# Reading an antibody interface on a grass thioredoxin-domain protein

The surface this binder covers is a helical patch bordered by loops, where positively charged side chains lie among nonpolar ones. It belongs to the target, a thioredoxin domain-containing protein from the grass family, Poaceae.

Target sequence: MSLTTNVDVFKPPRRGYYWSYYIITSSQELESALAQTYPVVLMFWASWNEPCRVMMRPFRAMAVAKRWAAIFCQVDVDKFKDIVERYRVEALPTFLLLKQGVEKGRVVGAKVADLRTIIMANI

The binder is an antibody Fv with a heavy chain (VH) and a light chain (VL), each carrying three binding loops, or CDRs.

Starting design: VH: QVQLVQSGAEVKKPGASVKVSCKASGYTFTDYYINWMRQAPGQGLEWMGWIDPEDGETTYADKFQGRVTFTLDTSISTAYMELSRLRSDDTAVYYCARPEDGGPPDGQGLEIWGQGTLVTVSS VL: DVVMTQSPLSLPVTLGQPASISCRSSQSSDDDLIVSYLHWYLQKPGQSPQLLIYLELLRASGVPDRFSGSGSGTDFTLKISRVEAEDVGVYYCMQSRETPSTFGQGTKLEIK

This is the structural model for those sequences.
Amino acid sequence: MSLTTNVDVFKPPRRGYYWSYYIITSSQELESALAQTYPVVLMFWASWNEPCRVMMRPFRAMAVAKRWAAIFCQVDVDKFKDIVERYRVEALPTFLLLKQGVEKGRVVGAKVADLRTIIMANI
Amino acid sequence: QVQLVQSGAEVKKPGASVKVSCKASGYTFTDYYINWMRQAPGQGLEWMGWIDPEDGETTYADKFQGRVTFTLDTSISTAYMELSRLRSDDTAVYYCARPEDGGPPDGQGLEIWGQGTLVTVSS
Amino acid sequence: DVVMTQSPLSLPVTLGQPASISCRSSQSSDDDLIVSYLHWYLQKPGQSPQLLIYLELLRASGVPDRFSGSGSGTDFTLKISRVEAEDVGVYYCMQSRETPSTFGQGTKLEIK
């Protein structure tokens, strides 16, 4: 069951910056995000992975910076193995940038500058 | 090149009004809020408020409510700030600035600044 | 209104040495926010302010990597790893979470 509202996944409360990124809780939420016309940036992560912890603040800062132009989502690889397989995620962290379901960029590893580059090029 | 160009320096007597212009170029004027700040000689920066160029909606800092008016002329990509009932402590450089992103300005830094307009209020 | 308090107010530094400027907010950030809506500006003599760091830690376009921002809770820091002559001016922090947006009182960086 998706907890994500359709269009409102992208538009958090105007005065609350709490939800500048989304933690995916179901495959239906991910599909709802991908169905939007905005670019989607996915972070594949796990709580036990230290490079993922290092990337958390940069990823979320970029989500805040682009909150009106793109949807930023976190996907726990331990909870969504079918999604991990679908996007062929083989190392952590992995970042994907998608436009209307089409992959436009991928960054493997804790590479802040590379992530910023694909975001600036596509959003 | 994105820039904001302001009108020239003004000298006013107490009780008068001043209207400062801020002409935008190099971007879509209606996509970005315009913020107004002032800086008294030798002092720090003070935020006065913002205006949404798309619909003209304004927010004023309480200190200036009732004395300041922000207006627009979208046909020439220009914002205006008018301050009435001037006092000697209104002597300052007045700045317009645009945030880094086209969404609402909550949580945004101010990326593009006008060159400033000195307003001197003296008897 | 949120009060932003900077220290030091005057910062003489030898060229090539590091510098550090602190900014404290009178109100803490929401626990759900990973980064604060805290921004740093440099105002060089006779110029408009220029954005250096936004959202606590992101460098603005064209800003050298010797500038960095950090913070936690109500305490924020701007660091310059090696001060150059072009870094002279007044540094301001600004919060833009609560209306009105508010600036710190400024830190004047000077070369000894």

Numbering is sequential along each chain, and binder residues are marked VH or VL. The structures and outcomes here are computed rather than measured, so read every effect on binding as a prediction. Each step mutates the current lead, the best design so far, and is compared with it.

## Step 1: VH D106W and VL V35W

Tryptophans replace an aspartate in CDR-H3 and a valine in CDR-L1. The starting design has no reliable placement on the target, so its contacts are unknown. Does this variant hold on as well as before?

Prediction: No, it holds on less well. Its placement is also uncertain. The bulky rings may be hard to fit, but neither can be blamed alone.

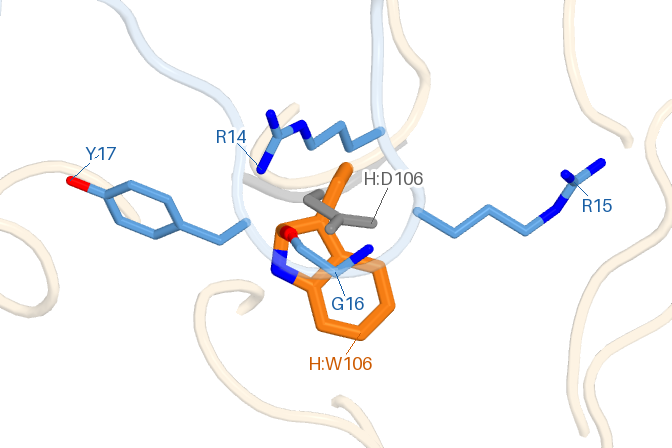
VH D106W near target R14, R15, G16 and Y17, with the old binder laid onto the new pose, the old side chain gray, the new one orange and target residues blue. Throughout, dashed lines are the polar contacts of just the one model drawn; the discussion ignores those that don't recur across predictions.

## Step 2: VH Y33R and VL R97G

CDR-H1 trades a tyrosine for arginine, while CDR-L3 loses an arginine to glycine. Neither old residue has a known partner. Does the variant outperform the current lead at binding?

Prediction: No, it underperforms. Without a dependable pose, contacts cannot explain why.

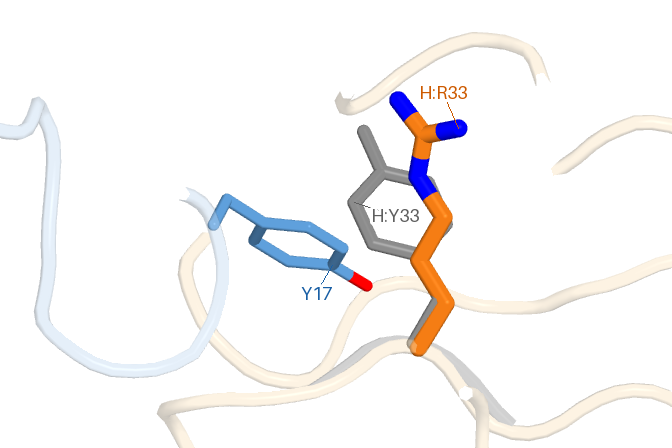
VH Y33R near target Y17, with the old binder laid onto the new pose.

## Step 3: VH G107Q and VL R97K

A CDR-H3 glycine becomes glutamine and the CDR-L3 arginine becomes lysine, both at sites with unknown contacts. Briefly, what does this pair do to binding?

Prediction: It impairs it. The pose stays unresolved. Lysine keeps the charge, so the cost may lie in losing arginine's shape or glycine's flexibility.

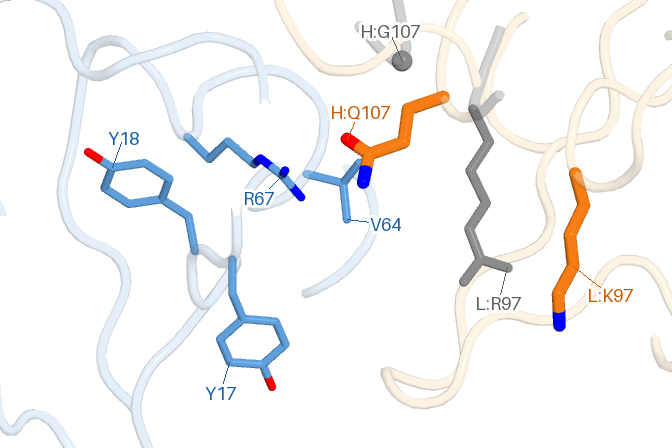
VH G107Q and VL R97K with target Y17, Y18, V64 and R67.

## Step 4: VL Y37D

A CDR-L1 tyrosine, its partners undetermined, becomes aspartate. Does the variant keep its hold on the target?

Prediction: No, it holds on less well. No trustworthy contacts emerge, but a small acid may be a poor substitute for a broad aromatic ring.

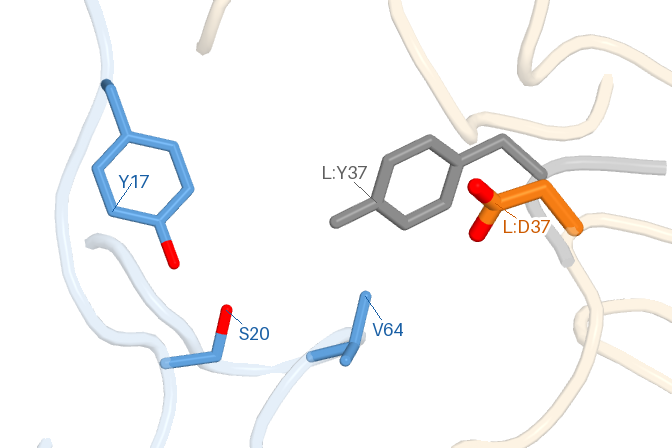
VL Y37D with target Y17, S20 and V64.

## Step 5: VH G107P and VL Y37D

The same aspartate now comes with a proline in place of the CDR-H3 glycine. The old contacts are again unknown. Does this pair outperform the current lead?

Prediction: No, it underperforms. The placement remains doubtful. VL Y37D is unfavorable by itself, so proline's share is unclear.

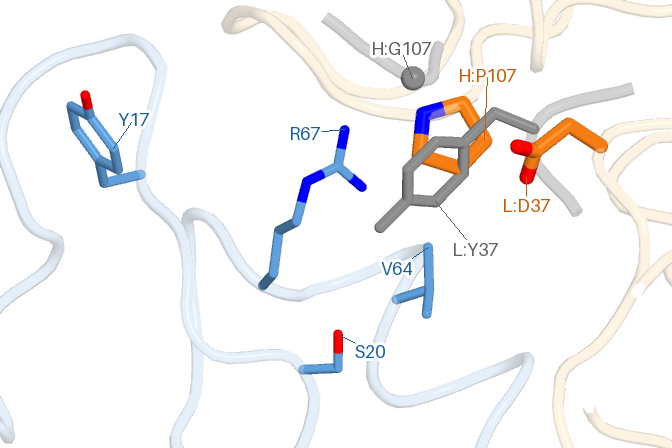
VL Y37D and VH G107P with target Y17, S20, V64 and R67.

## Step 6: VH D106N

The CDR-H3 aspartate, with no assigned partner, becomes a neutral amide of similar size. In short, how does binding respond?

Prediction: It suffers. No pose is firm, but since tryptophan here also appears in a weaker variant, the negative charge may matter.

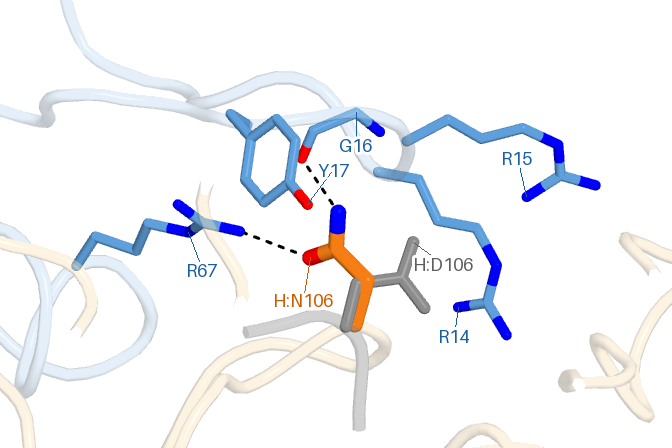
VH D106N with target R14, R15, G16, Y17 and R67.

## Step 7: VL L57G

A CDR-L2 leucine, whose contacts cannot be read, loses its side chain. Does the variant hold on as well as before?

Prediction: No, it holds on less well. Lost nonpolar surface or a looser loop could be responsible, though the model is too uncertain to say.

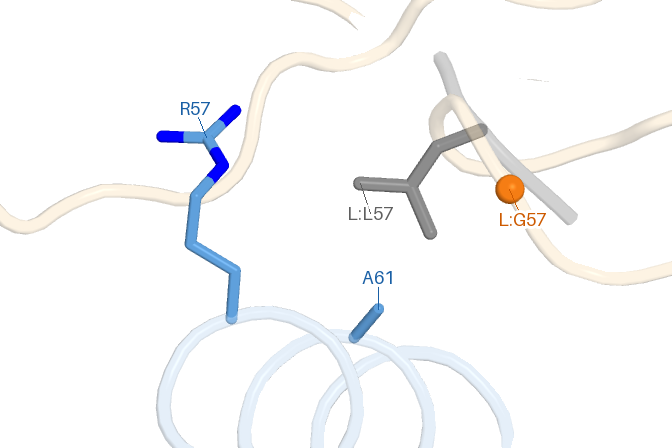
VL L57G with target R57 and A61.

## Step 8: VL L57H

The same leucine becomes histidine, a polar ring. Does this variant outperform the current lead?

Prediction: No, it underperforms. Its contacts are unresolved, but glycine and histidine together suggest a preference for nonpolar bulk here.

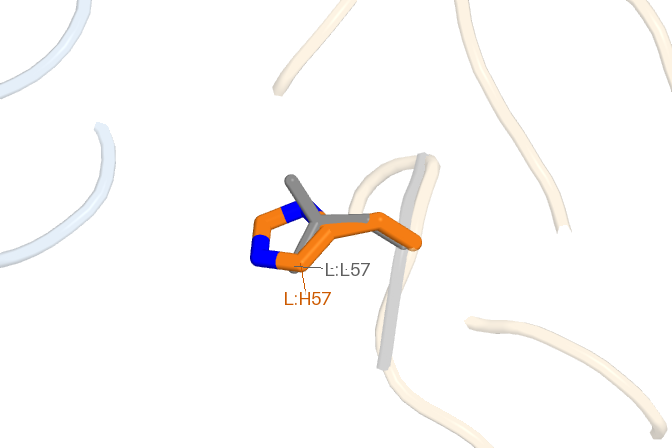
VL L57H, with the old binder laid onto the new pose and no target residue close enough to draw.

## Step 9: VL R59Y

A CDR-L2 arginine with no established partner becomes tyrosine. Briefly, what happens to binding?

Prediction: It is impaired. No settled pose accounts for the loss, and the starting design remains the current lead.

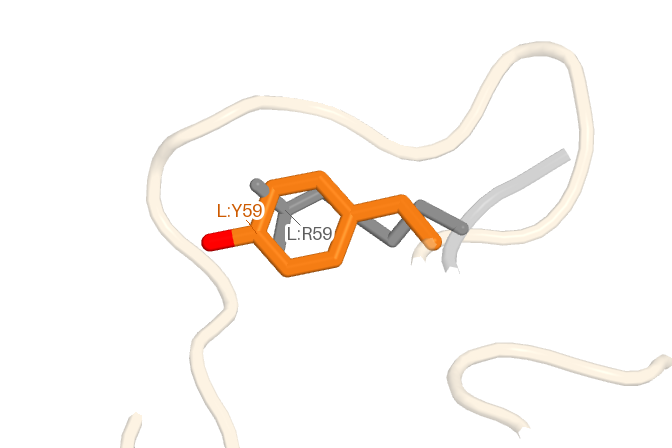
VL R59Y, with no target residue near enough to show.

## Step 10: VH G102K and VL E98Q

A CDR-H3 glycine becomes lysine and a CDR-L3 glutamate becomes glutamine. What either touched is unknown. Does the variant hold on as well as before?

Prediction: Yes, and even better. It becomes the current lead, and both mutations carry forward.

The binder now has a credible pose, in which VH K102 just grazes target W68 and VL Q98 makes no lasting contact. This hardly explains the gain. Loop shape or overall charge may contribute, and neither mutation can take the credit alone.

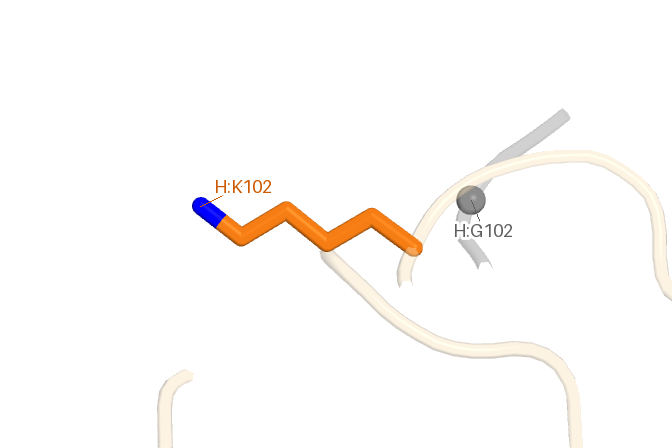
VH G102K, with no target residue close enough to draw.

## Step 11: VL L33I

A CDR-L1 leucine with no consistent target contact becomes its isomer, isoleucine. Does the variant outperform the current lead?

Prediction: No, they perform alike. Isoleucine finds no regular partner either, which probably explains the tie. The current lead keeps leucine.

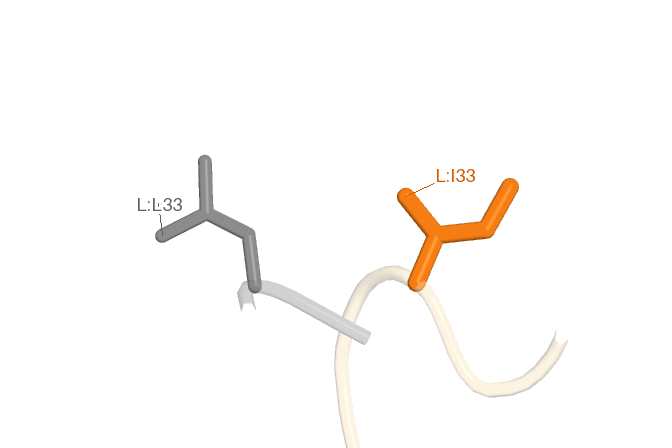
VL L33I, with the old binder laid onto the new pose and no target residue within drawing range.

## Step 12: VL E56G

This CDR-L2 glutamate forms a salt bridge with target R57. In short, what does replacing it with glycine do to binding?

Prediction: It impairs it severely. The variant has no reliable pose, suggesting that the charge pair helps anchor the binder, although glycine may also loosen the loop. The glutamate stays.

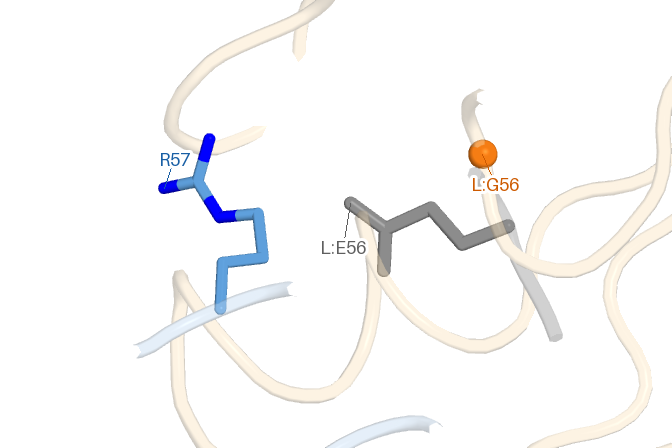
VL E56G with target R57.

## Step 13: VL S29L

A CDR-L1 serine with no stable target contact becomes the larger, nonpolar leucine. Does the variant hold on as well as before?

Prediction: Yes, and far better. VL S29L joins the current lead.

The leucine makes no stable contact itself, but the pose shifts. VH D52 gains a salt bridge with target R15, VL L33 settles against target Y21, and VL V35 meets target R60. The benefit therefore seems indirect, perhaps arising from a reshaped CDR-L1.

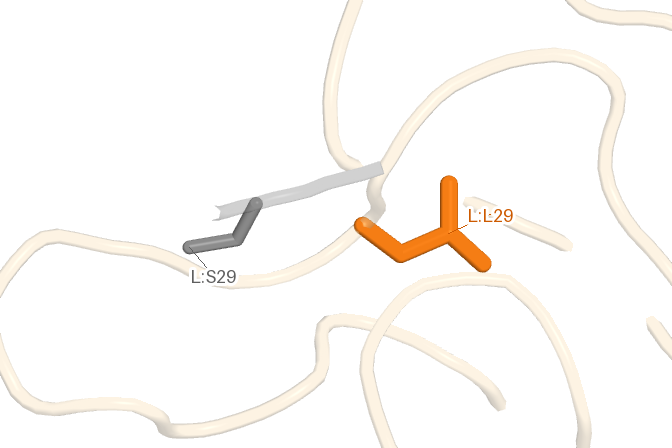
VL S29L, with the old binder laid onto the new pose and no target residue near enough to show.

## Step 14: VH E54D and VL L33K

VH E54 in CDR-H2, which has no persistent target contact, shortens to aspartate. VL L33, which rests against target Y21 and R60, becomes lysine. Does this pair outperform the current lead?

Prediction: No, it underperforms by a wide margin, and neither mutation is kept.

Neither new residue engages the target steadily, and VL V35 loses its packing against target A61. Lysine plausibly suits this spot poorly, since it brings positive charge toward target R60, but VH E54D may share the blame.

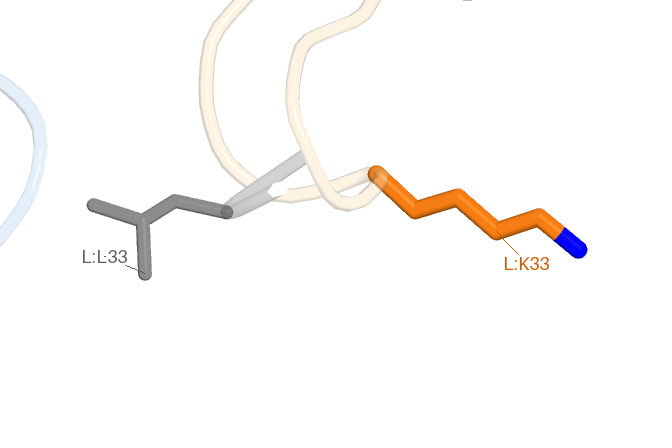
VL L33K, with the old binder laid onto the new pose and no target residue close enough to draw.

## Step 15: VL I34G

A CDR-L1 isoleucine that only brushes target R57 becomes glycine. Briefly, what does this do to binding?

Prediction: It improves it, and the variant becomes the current lead. VL G34 makes a backbone hydrogen bond to target R57. Removing the branched side chain probably lets the main chain approach the arginine.

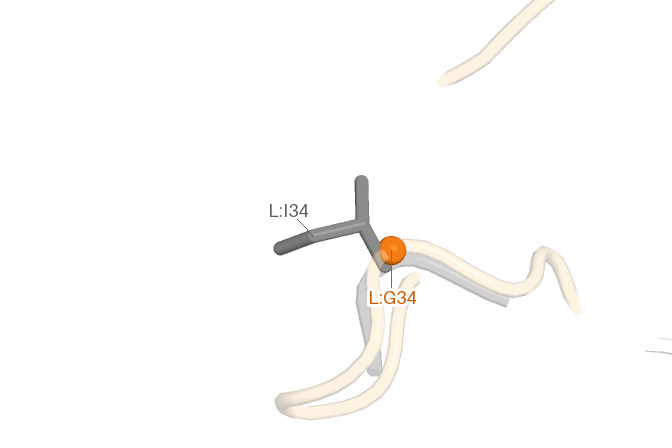
VL I34G, with no target residue within drawing range.

## The overall best design

The best predicted binder in this series carries VH G102K with VL S29L, I34G and E98Q. It ranks far above the start, and its interface is modeled with confidence.

Final design: VH: QVQLVQSGAEVKKPGASVKVSCKASGYTFTDYYINWMRQAPGQGLEWMGWIDPEDGETTYADKFQGRVTFTLDTSISTAYMELSRLRSDDTAVYYCARPEDKGPPDGQGLEIWGQGTLVTVSS VL: DVVMTQSPLSLPVTLGQPASISCRSSQSLDDDLGVSYLHWYLQKPGQSPQLLIYLELLRASGVPDRFSGSGSGTDFTLKISRVEAEDVGVYYCMQSRQTPSTFGQGTKLEIK

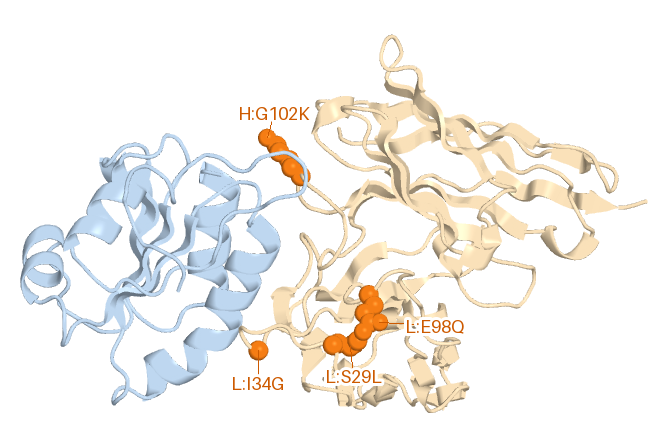
The whole final complex, with the target pale blue, the binder pale orange and side chains that differ from the start as orange spheres.

## What this target wants from a binder

The predictions favor acids and hydrogen-bond partners facing the target's arginines. Target R57 is a hub, taking a salt bridge from VL E56, a hydrogen bond from VL S36, and backbone hydrogen bonds from VL G34 and framework VL G71. Target R67 pairs with VH D106 and hydrogen-bonds to VL Y37, while target R15 pairs with VH D52 and, in the final design, VH E54.

They also favor nonpolar side chains along the helix. VL V35, Y37, L55, L57 and L58 together cover target P58, A61, M62, V64 and A65. Around this patch, VL L33 lies against target Y21, VH P104 against target W68 and VH D101 against target K66, while VL R59 makes a backbone hydrogen bond to target R116. Within CDR-L1, leucine at VL 29 and glycine at VL 34 are preferred, probably for the loop shape they allow.

Above all, the predictions argue against stripping the acid from VL E56. They also disfavor neutralizing VH D106, making VL L57 tiny or polar, turning VL Y37 into an acid and putting tyrosine at VL 59. A positive charge at VL 33 looks risky too, though that evidence comes from a paired mutation.